# Fitting an antibody to a Bacteroidales HU protein

How can an antibody cover exposed hydrocarbon while accommodating the negative charges right beside it? This site on an HU family DNA-binding protein from Bacteroidales spans helices, strands and loops, and mixes oily side chains with carboxylates, which are costly to bury without a partner.

Target sequence: MNKRELTKKVAERSGHTQATSALIINTFISCILESLEAGEKVTIQDFGTLAVKQQKTRERFNLITKKVEKYSSYDYIKFITSKSLKNKQKERSLATKE

Starting antibody Fv: VH: QVQLQQSRAELARPGASVKMSCKASGYSFTFFRIQWVKQRPGQALEWIGYIFMLAPIPKNNQKFKDKATLTADKSSSTAYMQLSSLTSDDSAVYYCARSFFRDRYWGQGTTLTVSS VL: DIVLTQSPAILSVTPGDSVSLSCRASQSDKKSNHWYQQRSHESPRLLITYVSRLASGIPSRFSGNGSGTDFTLNINSVETEDFGMYFCQQPYGGTLTFGGGTKLEIK

Predicted complex (target, then binder):
């Protein structure tokens, strides 16, 4: 399921048009990204947290070029599932195993 | 490779309006802002505002709220800035810039000259 | 609103000198200070992101450091192509705030 399909589903369930639903969803994503750019975490209770994490700079010897090469640090966005949601998943898994 | 191509230099009379463009090209990536910046000769860079291409509701510097109107056309990957009620103080180079986290790519600038 | 104060306004040096340019913010911001170079009649060029991260294609003689409200751009062994304007910039709430600039000129 991609964003277009999810937007259609949101429109159907909310009673809004697909155009209005798309605008709201795109604005929601944009607000999340803006907060992350400012160095803030975005937490949705009982769901999870979006946070920017950093991969540190490292060096590797390249066997092909015969040189030590530096790999620059970079940022990535991580989703961290909330503890409450993880606990609900564990309860379901335990019930299935019995 | 990402490139920002701005429209050609403009010559305008006081009281007129002008609309500039900034076209982004390269690999398609929709989560970026187009920033607009003013620079008068010999002066510092001054932020006008930005627009997200994905959600084209602009955010303006309050100083420029009645001067600059920011719009975007997602299908052509082009952002626009219209300057209204031109005065000699609007004579400047106007830059667009693509921003997203660490990315900062600048257009070449559009020179506006307002003269009677 | 954040105000960025750059000093000195003008810095006259001989090629080969090492220099430091200062940027002071009116408010503490998380590591979001950026540095730009602008040569005469050119667009700004990104040098440093997030205080100390060198931008792609920028020579290692450029470096940045700082924390809180005080930030520094360092140029080790200035080269002739380094003369021009230098601006610090901070996003505050996703906006672009620029300092007044430091002109690096030949002595």

Every structure here, and every gain, loss or lack of change, is a computational estimate rather than a measurement.

Numbering is sequential along each chain. Antibody residues carry a VH or VL label, and all others belong to the target. Each design is compared with the parent, the best design so far.

## Design 1: F to Y at VH position 100, F to T at VH position 101

Problem: What happens when neighbouring CDR-H3 phenylalanines become more polar?

Solution: The design is predicted to bind far worse. In the parent, VH F100 rests on L33, while VH F101 lies against L36, E37, V52 and I77 and forms a backbone hydrogen bond with E37. The variant has no reliable pose. Lost hydrophobic coverage is a plausible cause, though the mutations are not separated.

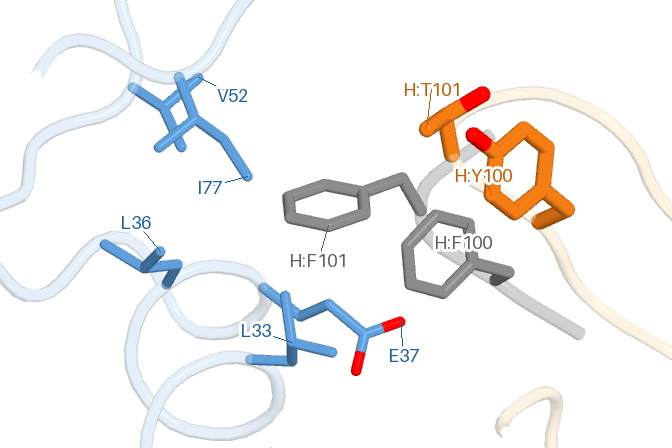
VH F100Y and F101T laid onto the parent's pose near L33, L36, E37, V52 and I77, with old side chains gray, new ones orange and target residues blue. These views use one predicted model apiece and draw its polar contacts as dashes; the text follows the consensus of the predictions, so the two can differ.

## Design 2: F to D at VH position 52, Y to R at VL position 92

Problem: How does trading aromatic rings for charges in CDR-H2 and CDR-L3 turn out?

Solution: The modelled interface improves, and this becomes the parent. VH F52 leans on S30, whereas VH D52 hydrogen bonds to it, a natural pairing for a hydroxyl. Neither residue at VL 92 makes steady contact. VH F101 takes over L33 from VH F100, VL S32 meets A38, and VL Y50 bonds to the E37 backbone. Neither mutation can be credited alone.

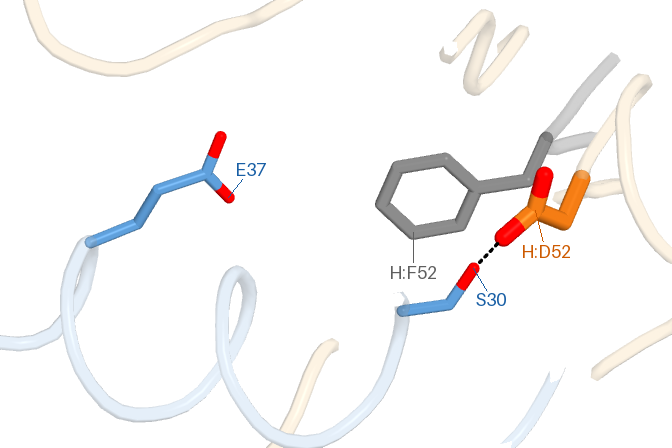
VH F52D with target S30 and E37.

## Design 3: F to L at VH position 101

Problem: Can leucine stand in for this CDR-H3 ring?

Solution: It underperforms in silico. VH F101 spans L33, L36, E37, V52 and I77, but leucine retains only I77 and loses the backbone bond to E37. A new salt bridge from VH K59 to E34 does not compensate. The patch seems to need breadth as well as hydrophobicity.

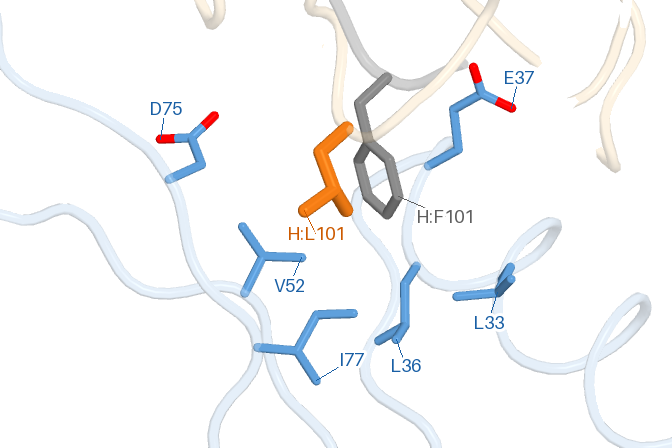
VH F101L with target L33, L36, E37, V52, D75 and I77.

## Design 4: R to Y at VH position 33

Problem: What does tyrosine do in place of this CDR-H1 arginine?

Solution: The modelled interaction gets much weaker. VH R33 forms a salt bridge with E37, which neutral tyrosine cannot reproduce, and the variant finds no dependable pose. This lone mutation suggests that the charge pair anchors the complex.

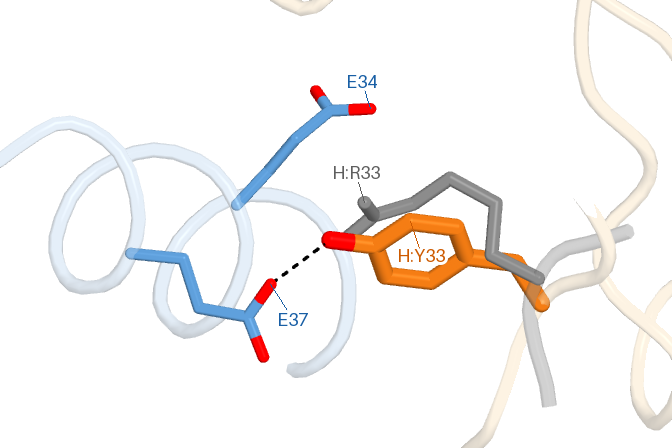
VH R33Y with target E34 and E37.

## Design 5: R to I at VH position 33, S to N at VH position 99

Problem: How does a CDR-H1 isoleucine fare alongside a CDR-H3 asparagine?

Solution: Predicted binding is far worse, and the pose is uncertain. Isoleucine offers E37 no countercharge, while VH S99 only grazes E37 in the parent. Design 4 makes arginine loss the likelier cause, without clearing the asparagine.

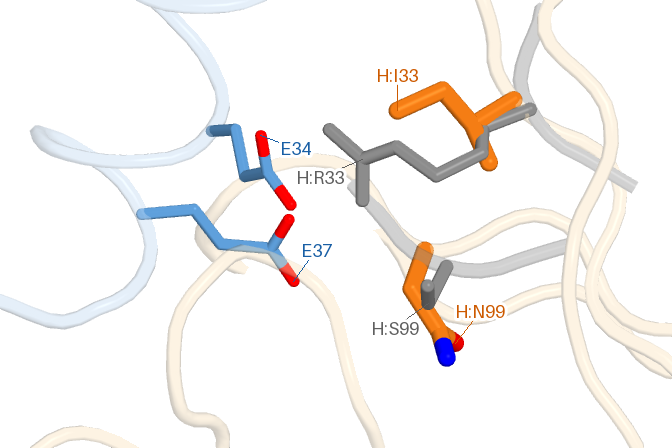
VH R33I and S99N with target E34 and E37.

## Design 6: F to I at VH position 101, K to R at VL position 30

Problem: What follows from a branched CDR-H3 side chain and a different CDR-L1 cation?

Solution: The modelled interface deteriorates. The pose shifts, and VH I101 holds V52 and I77 but gives up L33, L36 and E37. VL K30 skims A38, G39 and E40, while its replacement makes no steady contact. As with leucine, reduced coverage at VH 101 probably contributes.

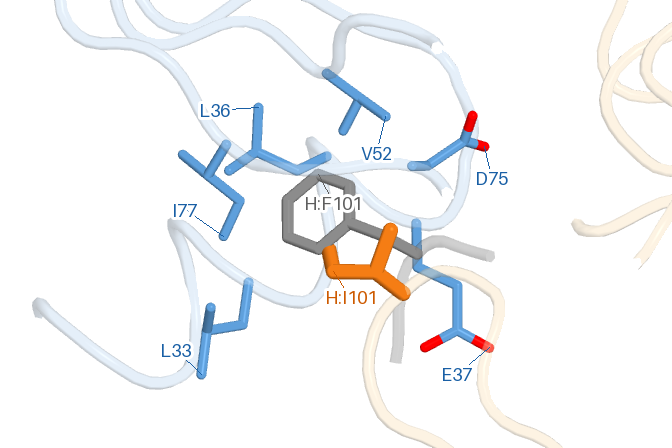
VH F101I, with the parent laid onto the new pose, near target L33, L36, E37, V52, D75 and I77.

## Design 7: Y to K at VH position 50, G to E at VL position 93

Problem: What is the effect of adding a cation to CDR-H2 and an anion to CDR-L3?

Solution: Predicted binding is about the same, so the parent stays. The VH Y50 hydrogen bond to E34 becomes a salt bridge, while VL 93 goes from brushing E34 to no steady contact. Hydrogen bonds from VH D52 to S30 and VH F101 to E37 disappear, perhaps cancelling any gain.

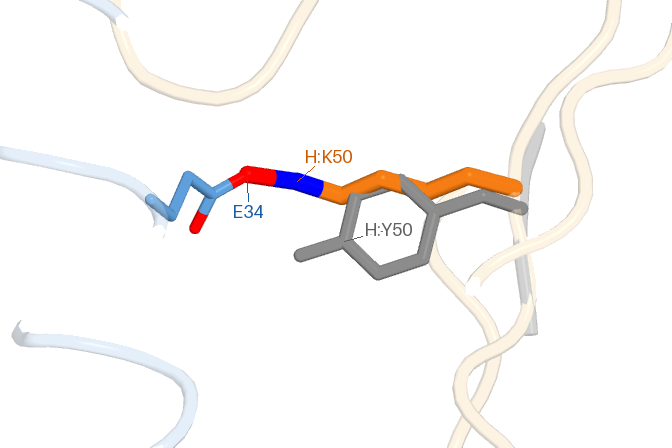
VH Y50K with target E34.

## Design 8: T to S at VH position 30

Problem: Does removing a methyl group from CDR-H1 matter?

Solution: This design outperforms the parent in silico and replaces it. Neither threonine nor serine steadily touches the target, so contacts do not explain the gain.

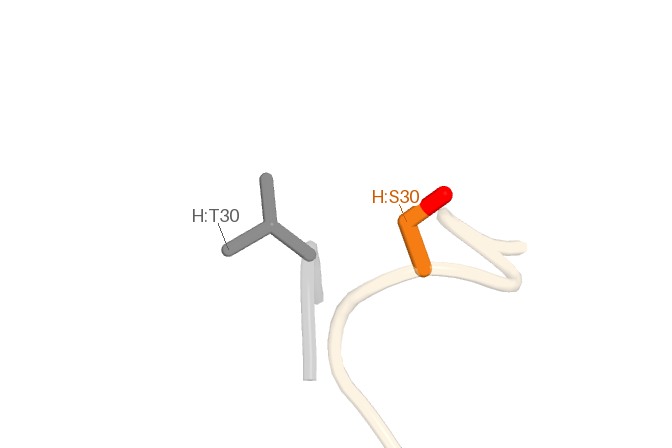
VH T30S, with the parent laid onto the new pose and no target residue close enough to draw.

## Design 9: P to N at VL position 91, G to S at VL position 94

Problem: How does CDR-L3 respond when proline and glycine give way to polar residues?

Solution: The modelled interaction gets weaker. VL 91 stays at the fringe of E37 and A38, and VL S94 presses against E34, which glycine hardly reaches. However, VH L54 loses its backbone hydrogen bond to N26, and VL K30 leaves G39. Other contacts form, leaving the cause unclear.

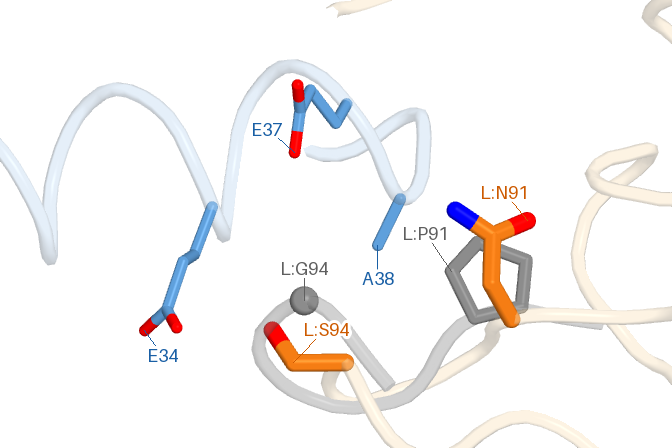
VL P91N and G94S with target E34, E37 and A38.

## Design 10: R to L at VL position 53

Problem: What happens when this CDR-L2 arginine becomes hydrophobic?

Solution: The design is predicted to bind much worse. VL R53 makes a salt bridge with D75, whereas leucine merely grazes Q54. VH R102 pairs with D75 instead, but VH F101 loses its backbone bond to E37. Apparently the placement of the positive charge matters too.

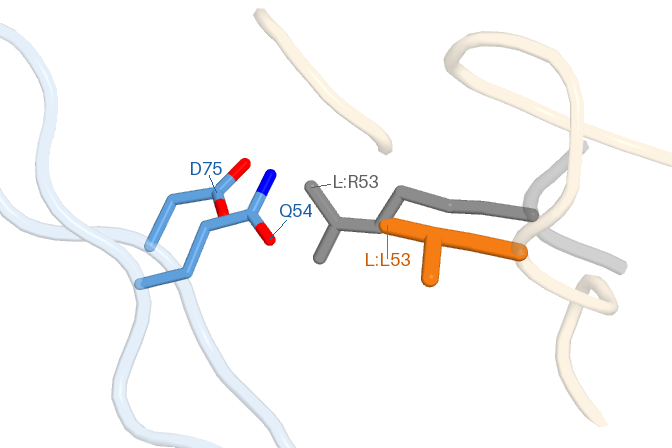
VL R53L with target Q54 and D75.

## Design 11: S to F at VH position 99, P to N at VL position 91

Problem: How does a CDR-H3 phenylalanine combine with the CDR-L3 asparagine?

Solution: The modelled interaction gets stronger, giving a new parent. VL N91 now sits against A38, while VH F99, like serine, scarcely contacts E37. VH R33 adds a hydrogen bond to the S30 backbone and packing against E34. VH L54 settles onto S30, and an unfavorable approach of VH D52 to E34 disappears, although backbone bonds to N26 and E37 go too.

The ring may reshape the interface indirectly. VL N91 also occurs in design 9, so its value may depend on context.

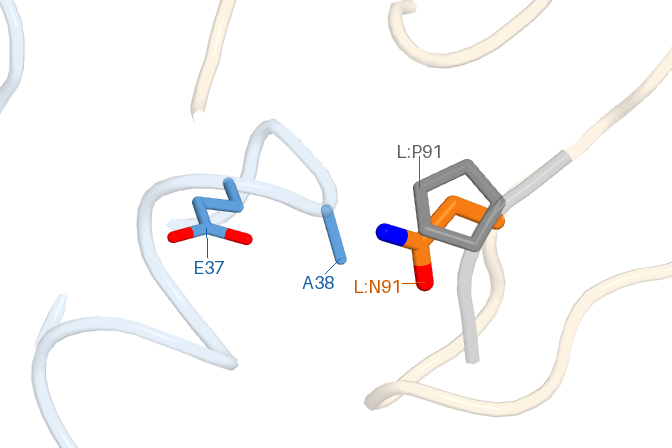
VL P91N with target E37 and A38.

## Design 12: D to Y at VH position 52, R to Y at VH position 102

Problem: What do tyrosines bring to CDR-H2 and CDR-H3?

Solution: The pair underperforms in silico. VH Y52 packs against S30 and bonds to its backbone, replacing the aspartate's hydrogen bond. VH Y102 packs and hydrogen bonds with D75, which arginine only skims. Yet VH R33 loses its S30 backbone bond and E34 packing, and VH L54 leaves S30. The added bulk may disturb these neighbours.

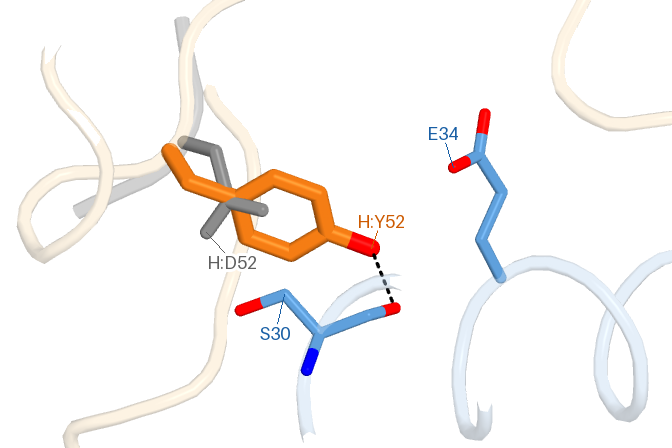
VH D52Y with target S30 and E34.

## Design 13: R to H at VH position 33, F to Y at VH position 100

Problem: How do a CDR-H1 histidine and an extra CDR-H3 hydroxyl perform together?

Solution: The modelled interface deteriorates sharply. VH H33 keeps a hydrogen bond to S30 and contact with E34, but loses the S30 backbone bond and the E37 salt bridge. Either ring at VH 100 only brushes E37. Histidine, shorter and mostly neutral, is probably a poor substitute for arginine.

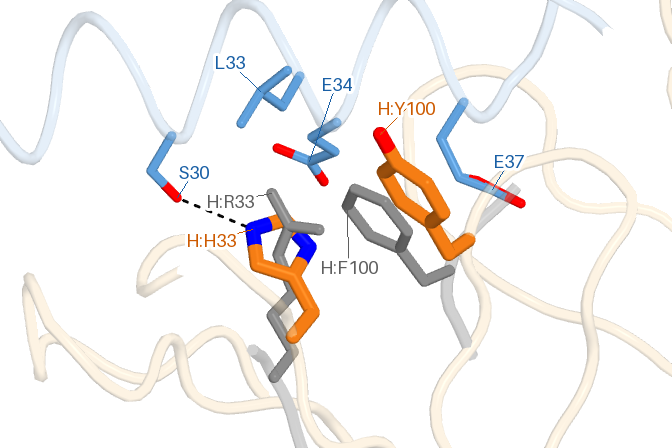
VH R33H and F100Y with target S30, L33, E34 and E37.

## Design 14: S to A at VL position 32, G to S at VL position 94

Problem: What comes of removing a CDR-L1 hydroxyl and adding one to CDR-L3?

Solution: The modelled interaction is essentially unchanged, and the parent stays. Alanine meets A38 just as serine does, suggesting that the hydroxyl is dispensable. VL S94 gains a hydrogen bond to E34, possibly offset by VH R33 losing its bond to the S30 backbone.

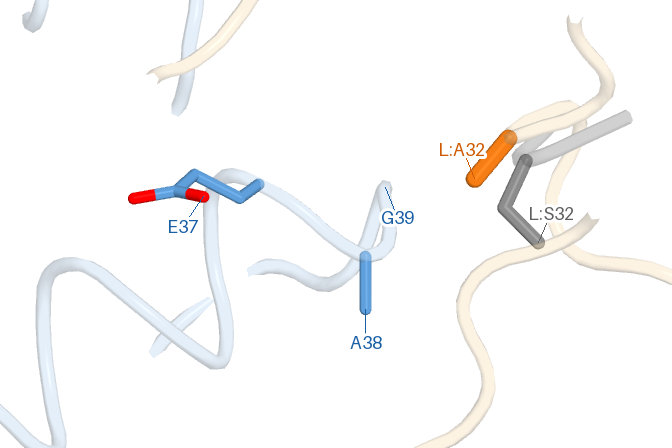
VL S32A with target E37, A38 and G39.

## Design 15: F to Y at VH position 100, G to I at VL position 93

Problem: How does the CDR-H3 tyrosine fare with a bulkier CDR-L3?

Solution: This combination is predicted to bind worse. VH 100 remains marginal to E37. VL I93 packs against E40, which glycine only skirts, and VH F31 loses L33. Hydrocarbon beside a carboxylate may be a poor trade, but the tyrosine could also be responsible.

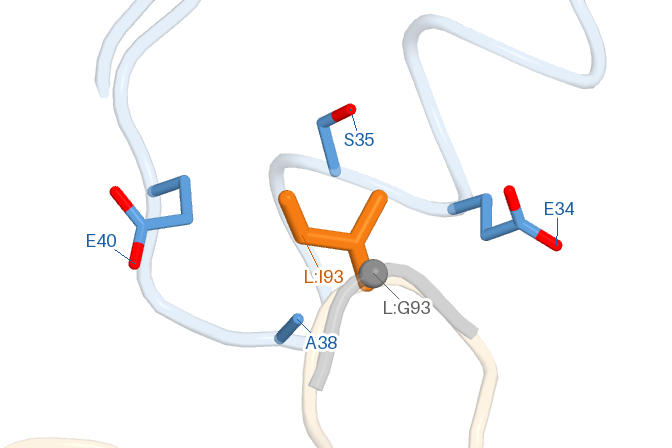
VL G93I with target E34, S35, A38 and E40.

## Design 16: R to M at VH position 33, L to H at VH position 54

Problem: What results from methionine in CDR-H1 and histidine in CDR-H2?

Solution: The design underperforms by a wide margin in silico. VH M33 preserves packing with E34, but neither the S30 hydrogen bonds nor the E37 salt bridge. VH H54 contacts N26 instead of I29 and S30, and VH F101 loses L33. A long side chain without arginine's charged tip appears insufficient, though histidine may add to the loss.

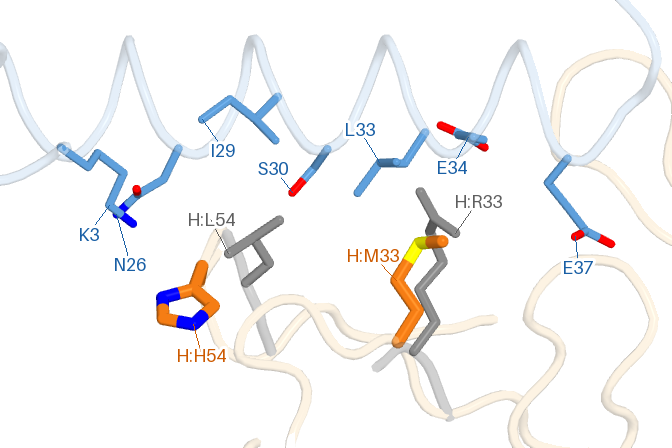
VH R33M and L54H with target K3, N26, I29, S30, L33, E34 and E37.

## What the target wants

Design 11 is the best overall. It carries VH T30S, F52D and S99F with VL P91N and Y92R, and is predicted to bind far better than the start, with moderate confidence in its interface.

Final sequence: VH: QVQLQQSRAELARPGASVKMSCKASGYSFSFFRIQWVKQRPGQALEWIGYIDMLAPIPKNNQKFKDKATLTADKSSSTAYMQLSSLTSDDSAVYYCARFFFRDRYWGQGTTLTVSS VL: DIVLTQSPAILSVTPGDSVSLSCRASQSDKKSNHWYQQRSHESPRLLITYVSRLASGIPSRFSGNGSGTDFTLNINSVETEDFGMYFCQQNRGGTLTFGGGTKLEIK

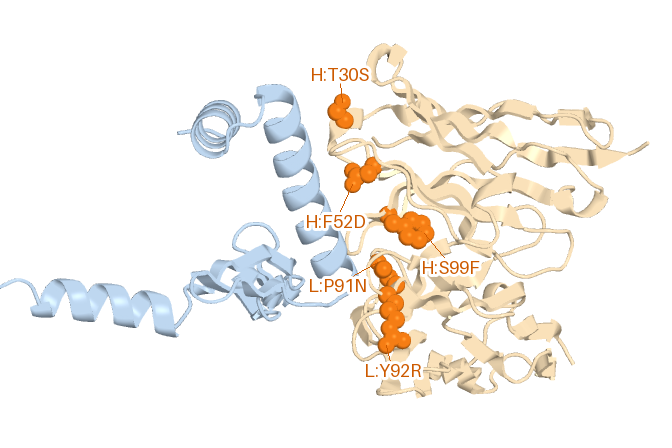
The final complex, with the target pale blue, the antibody pale orange and side chains that differ from the start as orange spheres.

The predictions favor arginine at VH 33, facing E37, and at VL 53, facing D75. Between these acids, they favor a broad phenylalanine at VH 101 over L33, L36 and V52.

Around that core, the preferred model has hydrophobic VH F31 and VH L54 on L33 and I29, compact polar VH D52 at S30, a hydrogen bond donor at VH 50 for E34, and small VL S32 beside A38. VL Y50 bonds to the E37 backbone. Positions with little contact, such as VH 30, can also matter.

The predictions argue against neutral replacements for either arginine, smaller side chains at VH 101 and, less certainly, tyrosine at VH 100, which is never tested alone. They also discourage adding contacts at the edges at the expense of those already in place.